Interviewer: The target is UPF0102 protein RVIR1_12640, from Pseudomonadota.

Its sequence: MALISKNLGKQAEDFAYRYLKAQGLCLITRNYACRLGEIDLIMQDKEMLVFVEVRYRQQHRFGHSLETVDAYKQTKLIKTAEYYLQSNPRFAEIPCRFDVLGISAGKPSSLLQKLRPSQHYPAQVEWLKNAFSR

The starting minibinder: MSEAFRREVDRTERIVKMLIRELDKRETPQAAYLLFLLWQLMNDLEELRHDENDEFLDEVEEMAREIREIVRASQ

Backbone model:
């Protein structure tokens, strides 16, 4: 993989994958797409299938709230996930949920001071489990 | 763009790439977040190649240095 620059959306998706993997989730597929829409990550959390929407917010640029995905996007994600399940019958009886993972790309004040050894990262990484439902 | 400024951008880029390679080996939430920050620094360095800004470069260098200390301390 190139070590020069990547587009910001790809960088946020790479972060989300590595972050969720580090939390114990297993990857099923990335960047699933069909005629109805796209899903950034499809992961498995134990017995649950997890459809993940990755959100990026840049503090010096306008961004949308990390806490919500608008109704239009939710509808597209749900339809895309339903299509995925129909196309992959082995998951048809597995419970599923929709998660949103958000990350800010700005330079928050004192962020690096909080990254000292033994310190947890600040709340600029938000993982909203079961952020919306069918 | 001055040759001194260009050399500083190049040097900082090499440091950032080295940190990316080191963190790419780790499977922790901390490593994931630090990698995201380092890729933002790569974007910043590319911007600096097209718009010389000593204050911005100083900020990038400081962040890279602080991340390096975190990586060394967390080994």
């Amino acid at each position: 993989m190139a070590l020069i620059s990547k587009n910001l959306g790809k960088q946020a998706e790479d972060f989300a994958y590595r972050y969720l993997k580090a939390q114990g989730l297993c990857l099923i597929t990335r960047n699933y797409a069909c005629r109805l829409g796209e899903i950034d990550l499809i992961m498995q959390d134990k017995e649950m299938l997890v459809f993940v929407e990755v959100r990026y917010r840049q503090q010096h640029r306008f961004g949308h709230s990390l806490e919500t995905v608008d109704a239009y996007k939710q509808t597209k994600l749900i339809k895309t996930a339903e299509y995925y399940l129909q196309s992959n019958p082995r998951f048809a009886e597995i419970p599923c949920r929709f998660d949103v993972l958000g990350i800010s790309a700005g330079k928050p004040s004192s962020l690096l001071q909080k990254l000292r050894p033994s310190q947890h990262y600040p709340a600029q990484v938000e993982w909203l489990k079961n952020a919306f439902s069918r | 763009m001055s040759e001194a400024f260009r050399r500083e951008v190049d040097r900082t880029e090499r440091i950032v790439k080295m940190l990316i390679r080191e963190l790419d080996k780790r499977e922790t939430p901390q490593a994931a977040y630090l990698l995201f920050l380092l890729w933002q620094l790569m974007n910043d360095l590319e911007e600096l190649r097209h718009d010389e800004n000593d204050e911005f470069l100083d900020e990038v260098e400081e962040m890279a240095r602080e991340i390096r200390e975190i990586v060394r301390a967390s080994q």

Designer: Every structure and outcome here comes from computed predictions, not from measurement.

Interviewer: Should the W39E variant bind the target worse than the starting design?

Designer: No, it is predicted to bind far better, and becomes our reference, the best design so far. In binder helix 2, tryptophan lies against target I4 and Q11. In a shifted pose, glutamate keeps Q11 and forms a salt bridge with target R18, which binder D24 gives up. Shedding bulk or adding negative charge near that arginine may help, even with the target's acidic D14 close by.

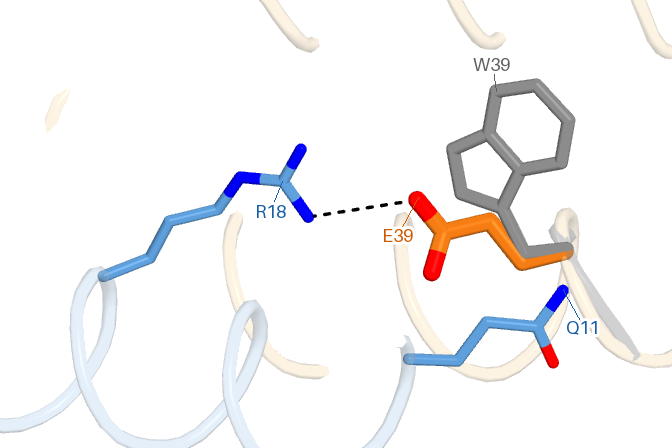
W39E beside target Q11 and R18, with the old side chain gray, the new one orange and target residues blue. Here and below, any dashes link polar atoms that lie close in one sampled model; the text follows the consensus of the predictions, so the two can differ.

Interviewer: Do E52P, M63D, E66A and A73M together make it a weaker binder?

Designer: No, a stronger one by prediction, so all four stay. In helix 3, position 63 leaves target Y121 for K107 and P108, pairing its new charge with the lysine. Binder A66 gains target P108 and S109, M73 grazes target L112 and L115, and loop position 52 stays out of contact. As the pose moves, binder Y33 gains hydrogen bonds to the target backbone at S104 and G106. No single edit can take the credit.

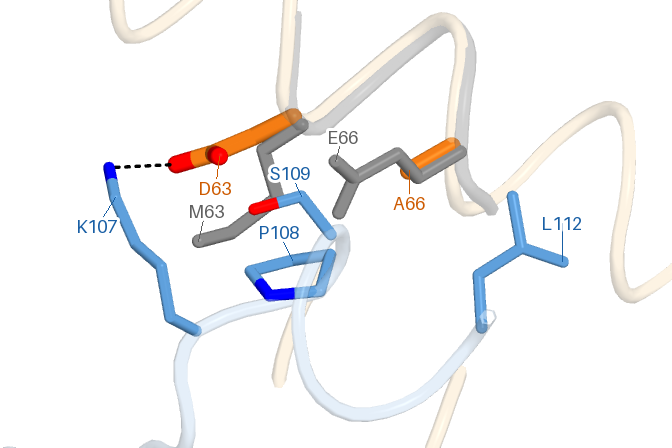
M63D and E66A with target K107, P108, S109 and L112.

Interviewer: Does N53S weaken or strengthen binding?

Designer: Neither; predicted binding is steady, and the reference stands. Neither side chain makes lasting contact with the target from this loop.

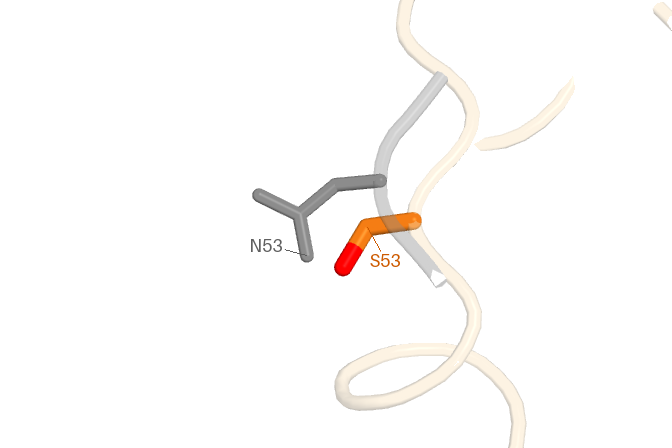
N53S, with no target residue near enough to show.

Interviewer: If we swap in Q30E and Y33Q, does the binder hold on any differently?

Designer: Yes, its modelled hold loosens, so both are dropped. Position 30 still meets target Y121. Binder Y33, however, fits against target F15, I103, L111 and V125, among others, while bonding to S104 and G106. Glutamine keeps F15 and V125 but bonds to the target backbone at A123 in an altered pose. Losing the ring is a plausible cause, though it is not isolated.

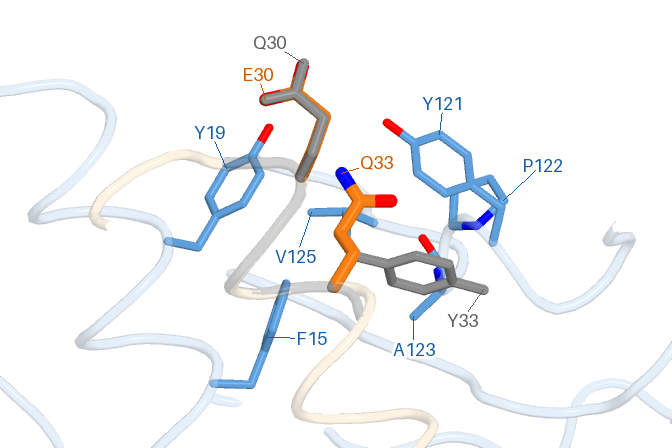
Y33Q and Q30E near target F15, Y121, A123 and V125.

Interviewer: Should a variant with A32T and L34H bind worse than the reference?

Designer: Yes, far worse in the prediction, and it is discarded. Binder A32 nestles among target F15, R18 and Y19, while L34 only brushes target Y121. Threonine may be too large for the alanine's space, but there is no reliable pose to support that, and histidine could contribute.

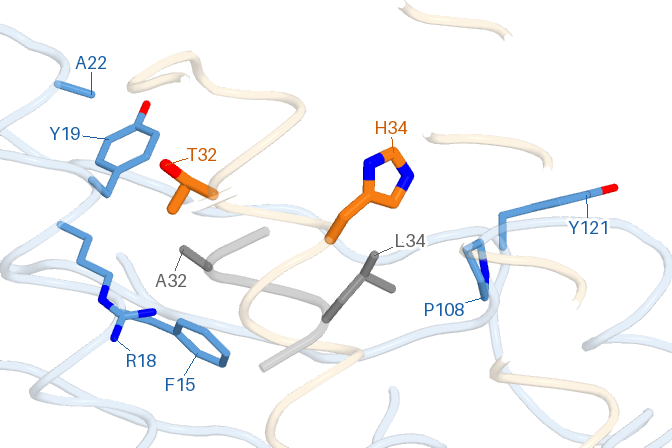
A32T and L34H with target F15, R18, Y19 and Y121.

Interviewer: Does A66Y make this a weaker binder?

Designer: Yes, predicted binding is weaker, so alanine stays. It sits against target P108 and S109, whereas tyrosine merely skims P117. Binder Y33 also loses both bonds to the target backbone, suggesting that bulk here disturbs the fit of helix 2 as well.

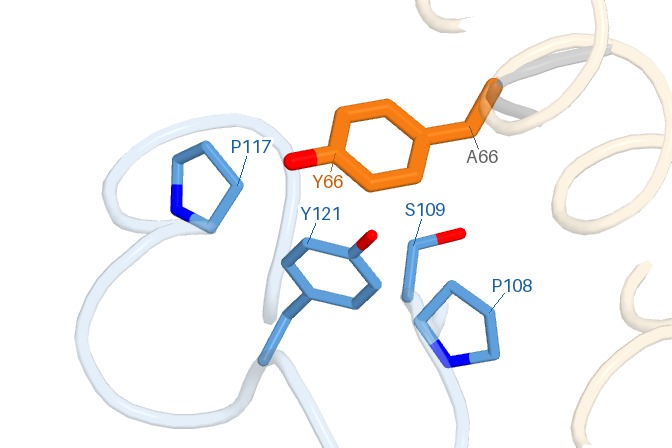
A66Y with target P108, S109, P117 and Y121.

Interviewer: Do L35I and D44Q weaken or strengthen binding?

Designer: They strengthen computed binding, and this variant becomes the reference. Both lie in helix 2. Isoleucine rests on target R18 as leucine does, and position 44 has no stable contact either way. Binder D24 regains its salt bridge with that arginine, while A66 loses target S109. A subtle adjustment around the arginine might help, but the two edits cannot be separated.

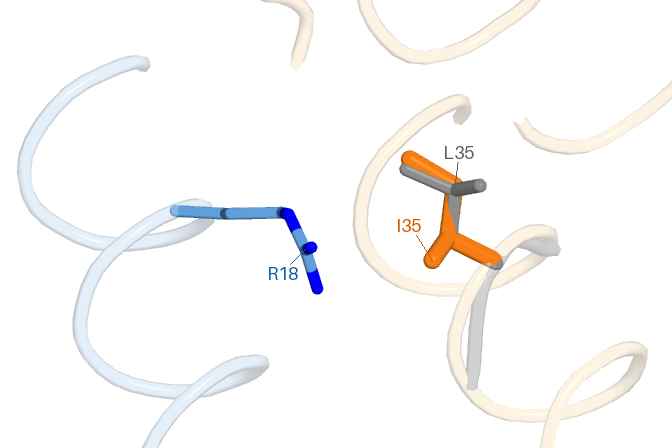
L35I beside target R18.

Interviewer: With F36D swapped in, does the binder hold on differently?

Designer: Yes, it is expected to hold far less well, so phenylalanine stays. That ring in helix 2 contacts target L8, Q11, A12, F15, Y56, I103 and A105. The variant has no dependable pose, but putting a small, charged group in this largely hydrophobic pocket probably sacrifices packing and strips water from the charge.

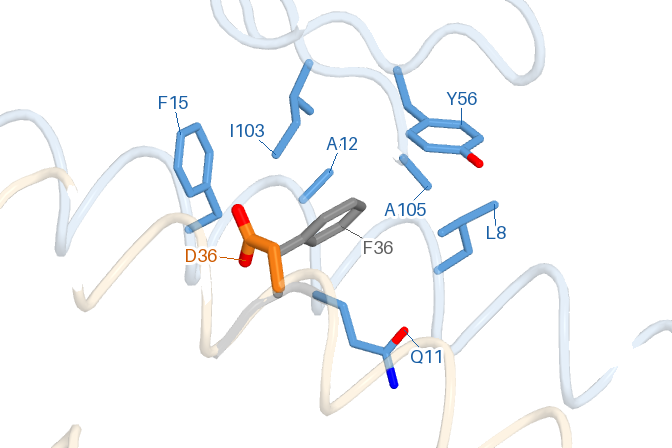
F36D overlaid on the earlier pose, amid target L8, F15, Y56, I103 and A105.

Interviewer: Should D24E with E69I bind worse than the reference?

Designer: No, about the same by prediction, and neither is adopted. In helix 1, the longer acid preserves the salt bridge to target R18. In helix 3, isoleucine leans on target L112 just as glutamate does.

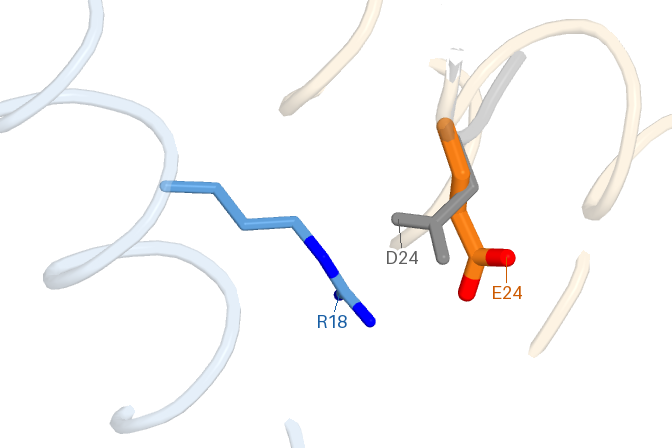
D24E beside target R18.

Interviewer: Does E69I paired with S74T make a weaker binder?

Designer: No, modelled binding is essentially unchanged, so we keep the reference. Position 69 again touches target L112, and neither residue at 74 engages the target consistently. A more hydrophobic residue at 69 seems to offer little.

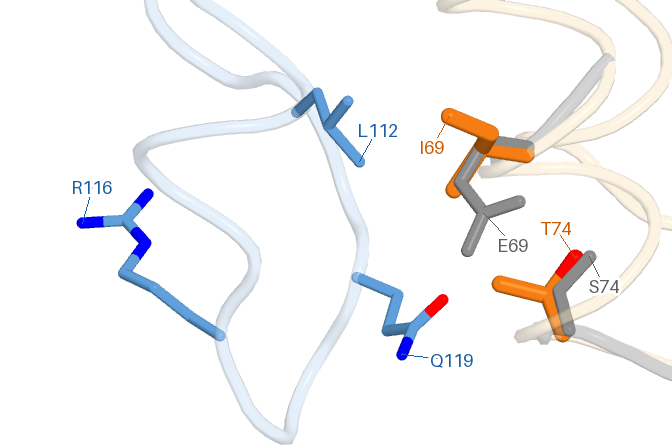
E69I and S74T with target L112, R116 and Q119.

Interviewer: Do Q30L and Q40V weaken or strengthen binding?

Designer: Neither; the prediction stays level, and they are not kept. Position 30 trades target Y121 for a light touch on L115. Position 40 exchanges a hydrogen bond to target Q11 for packing against A105. Either those glutamine contacts are dispensable or the new ones compensate.

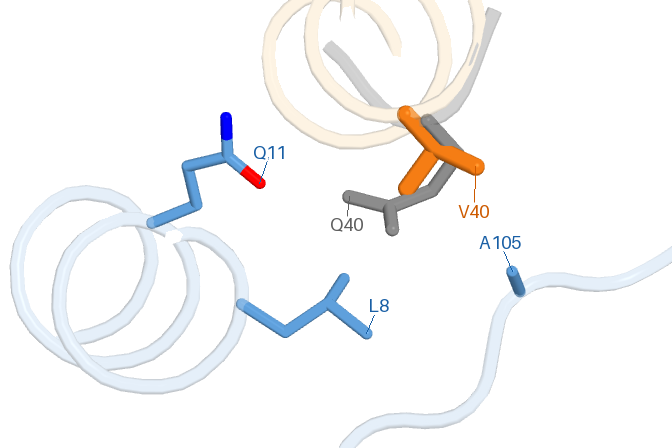
Q40V with target L8, Q11 and A105.

Interviewer: If we swap in E39D, does the hold change?

Designer: Not really; it is computed to be much the same, and glutamate remains. The shorter aspartate still meets target Q11, but loses both the R18 salt bridge and the unfavorable closeness to D14. Those changes may cancel. Either way, that bridge alone seems unlikely to explain the gain from W39E.

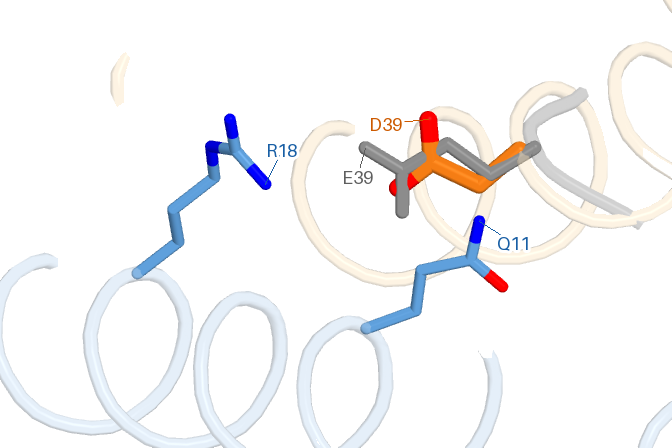
E39D with target Q11 and R18.

Interviewer: Should Y33M, L37S, E39Q and I70Y together bind worse than the reference?

Designer: Yes, they are predicted to, and none is retained. Methionine at 33 keeps target F15 and V125 but cannot replace tyrosine's hydrogen bonds. Position 37 leaves target A105 to bond with the A123 backbone, and 39 loses its salt bridge. Position 70 abandons target L111, L112 and L115 for S118. With the pose moving too, the blame is hard to divide.

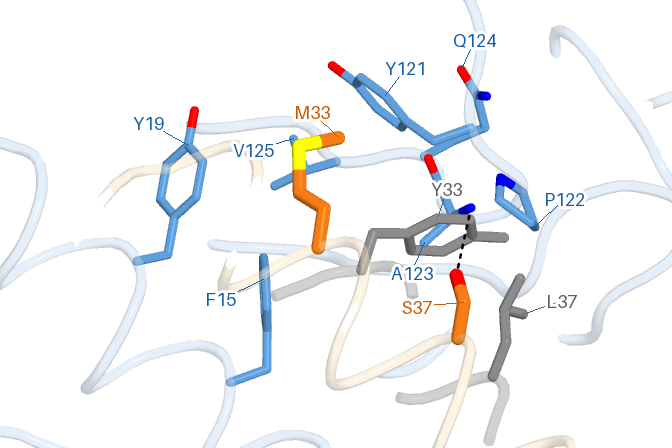
Y33M and L37S near target F15, Y19, A123 and V125.

Interviewer: Does D63F make it a weaker binder?

Designer: Yes, weaker as modelled, so aspartate stays. Phenylalanine reaches target L111, L112 and L115, but surrenders P108 and the K107 salt bridge. The binder repositions, and its Y33 loses target F15 and both backbone bonds. New hydrophobic contacts apparently fail to repay the loss of an arrangement that suits helix 2.

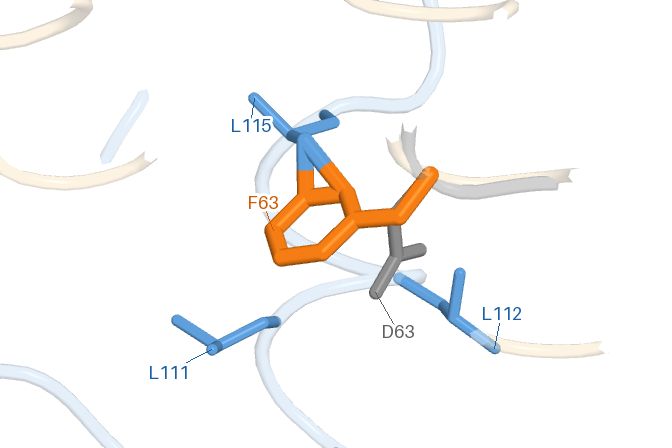
D63F with target L111, L112 and L115.

Interviewer: Do P29L and Q30V weaken or strengthen binding?

Designer: They weaken predicted binding greatly, and are set aside. Leucine keeps proline's contacts with target Y19 and A22 and adds Y121, which valine at 30 now hardly reaches. The pose changes, with binder A32 losing target Y19 and binder Y33 losing target I103 and the S104 bond. Proline may help seat the start of helix 2, though valine could share responsibility.

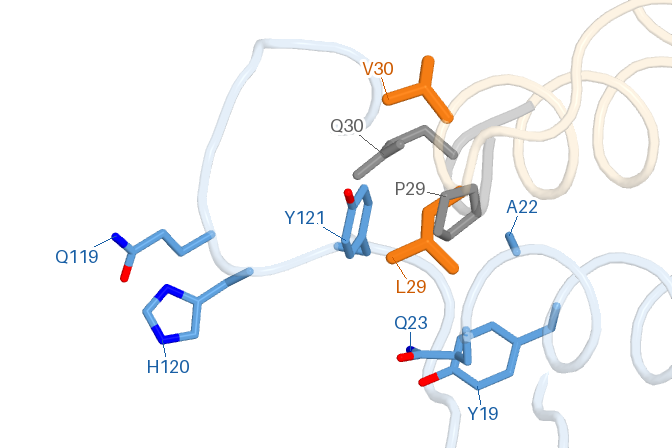
P29L and Q30V near target Y19, A22 and Y121.

Interviewer: If we bring in E39N and N43K, does the binder hold on differently?

Designer: Yes, its expected hold is far poorer, so the reference stands. Asparagine at 39 stays against target Q11, with a backbone hydrogen bond, but has no salt bridge to R18. Lysine at 43 only grazes target I4 and Q11, and binder positions 40 and 43 both lose their hydrogen bonds to Q11. Disrupting several polar contacts at once may explain the size of the drop.

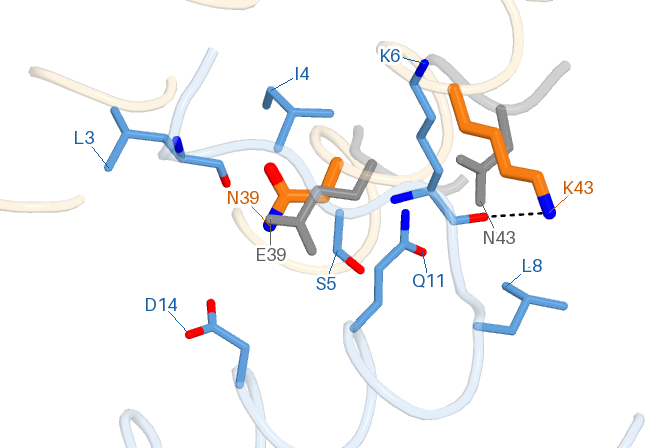
E39N and N43K near target I4, L8, Q11 and D14.

Interviewer: Should the variant with L34Y, F36Y, L37K and A66G bind worse?

Designer: Yes, the prediction is far worse, and we leave it. In the reference, binder L34 brushes target Y121, F36 fills the pocket, L37 meets target A105 and A66 meets target P108. A buried hydroxyl, an added charge or a helix-loosening glycine could each hurt, but without a trustworthy pose these remain guesses.

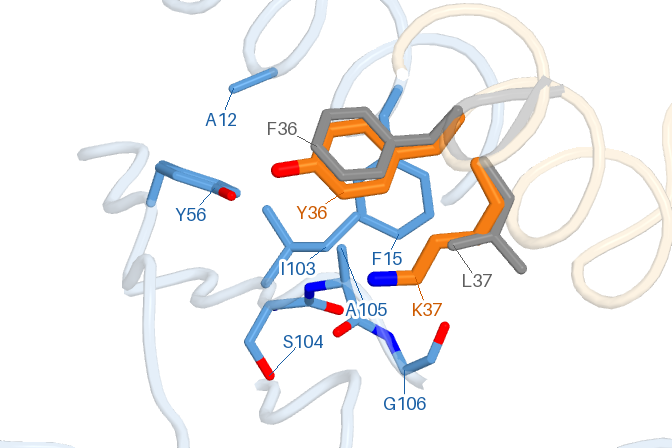
F36Y and L37K overlaid on the earlier pose, near target F15, Y56, I103 and A105.

Interviewer: Do D24E and Q40L make a weaker binder?

Designer: No, computed binding is about the same, and neither goes forward. The acid at 24 still pairs with target R18. Leucine at 40 forfeits the hydrogen bond to target Q11 and lightly touches L8, Q11 and A105. Binder E39 gains a backbone hydrogen bond to that glutamine, perhaps making up the difference.

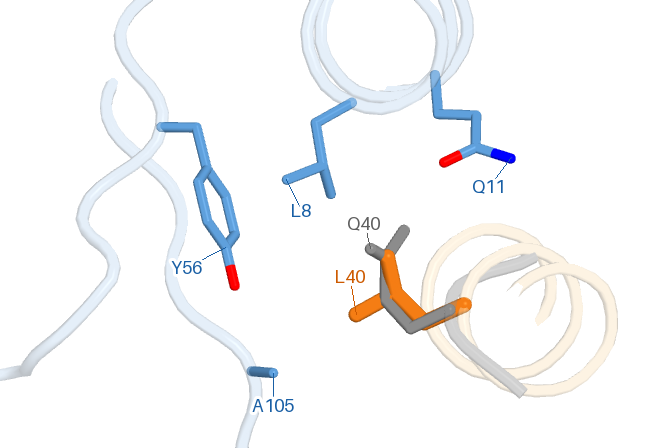
Q40L with target L8, Q11, Y56 and A105.

Interviewer: Do Q30T, L34K, I35V and I70Y weaken or strengthen binding?

Designer: They weaken it in the prediction, and are not kept. Positions 30 and 34 lose target Y121, the smaller valine scarcely reaches target R18, and tyrosine at 70 leaves the target's leucine patch without finding another partner. The pose also shifts, so the cost may be spread across both helices.

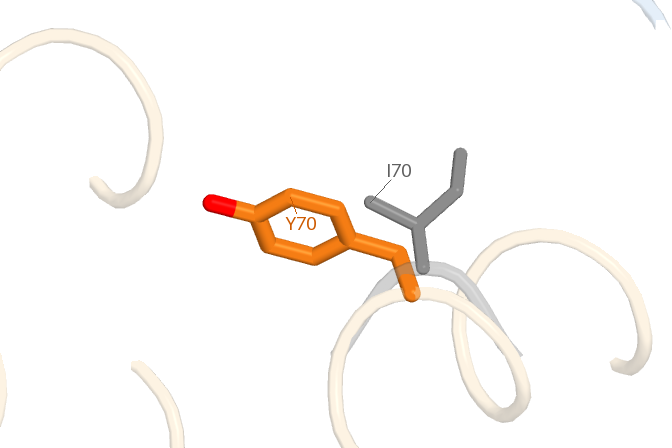
I70Y, with no target residue close enough to draw.

Interviewer: Which design comes out best overall?

Designer: The one carrying L35I, W39E, D44Q, E52P, M63D, E66A and A73M. It is predicted to bind far better than the start, with a confidently modelled interface.

Its sequence: MSEAFRREVDRTERIVKMLIRELDKRETPQAAYLIFLLEQLMNQLEELRHDPNDEFLDEVEEDARAIREIVRMSQ

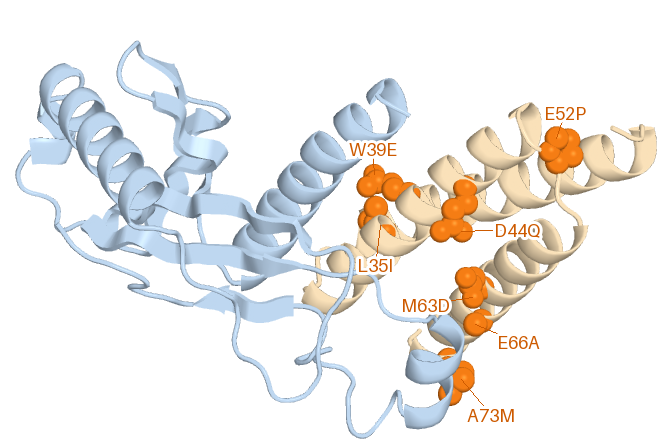
The final complex, with the target pale blue, the binder pale orange and side chains that differ from the start as orange spheres.

Interviewer: What does this target want from a binder?

Designer: The predictions favor two aromatic anchors on helix 2: phenylalanine at 36, in the pocket around target F15, Y56 and I103, and tyrosine at 33, combining packing with bonds to the target backbone at S104 and G106. Nearby, they favor proline at 29 and a small alanine at 32 against target Y19, although the evidence for 29, 32 and 33 comes from combined edits.

At 39, either acid does well in place of tryptophan. Binder D24 and I35 attend to target R18, and binder N43 bonds to target Q11, while position 40 tolerates valine or leucine. On helix 3, the predictions favor aspartate at 63 opposite target K107, alanine at 66 against target P108 and, less certainly, isoleucine at 70 on target L111, L112 and L115.

They disfavor an acid at 36, large rings at 63 or 66, and disturbing 39 and 43 together. Several poorer variants gain a local contact while binder Y33 loses its bonds, so an edit is best judged by how it leaves the whole interface.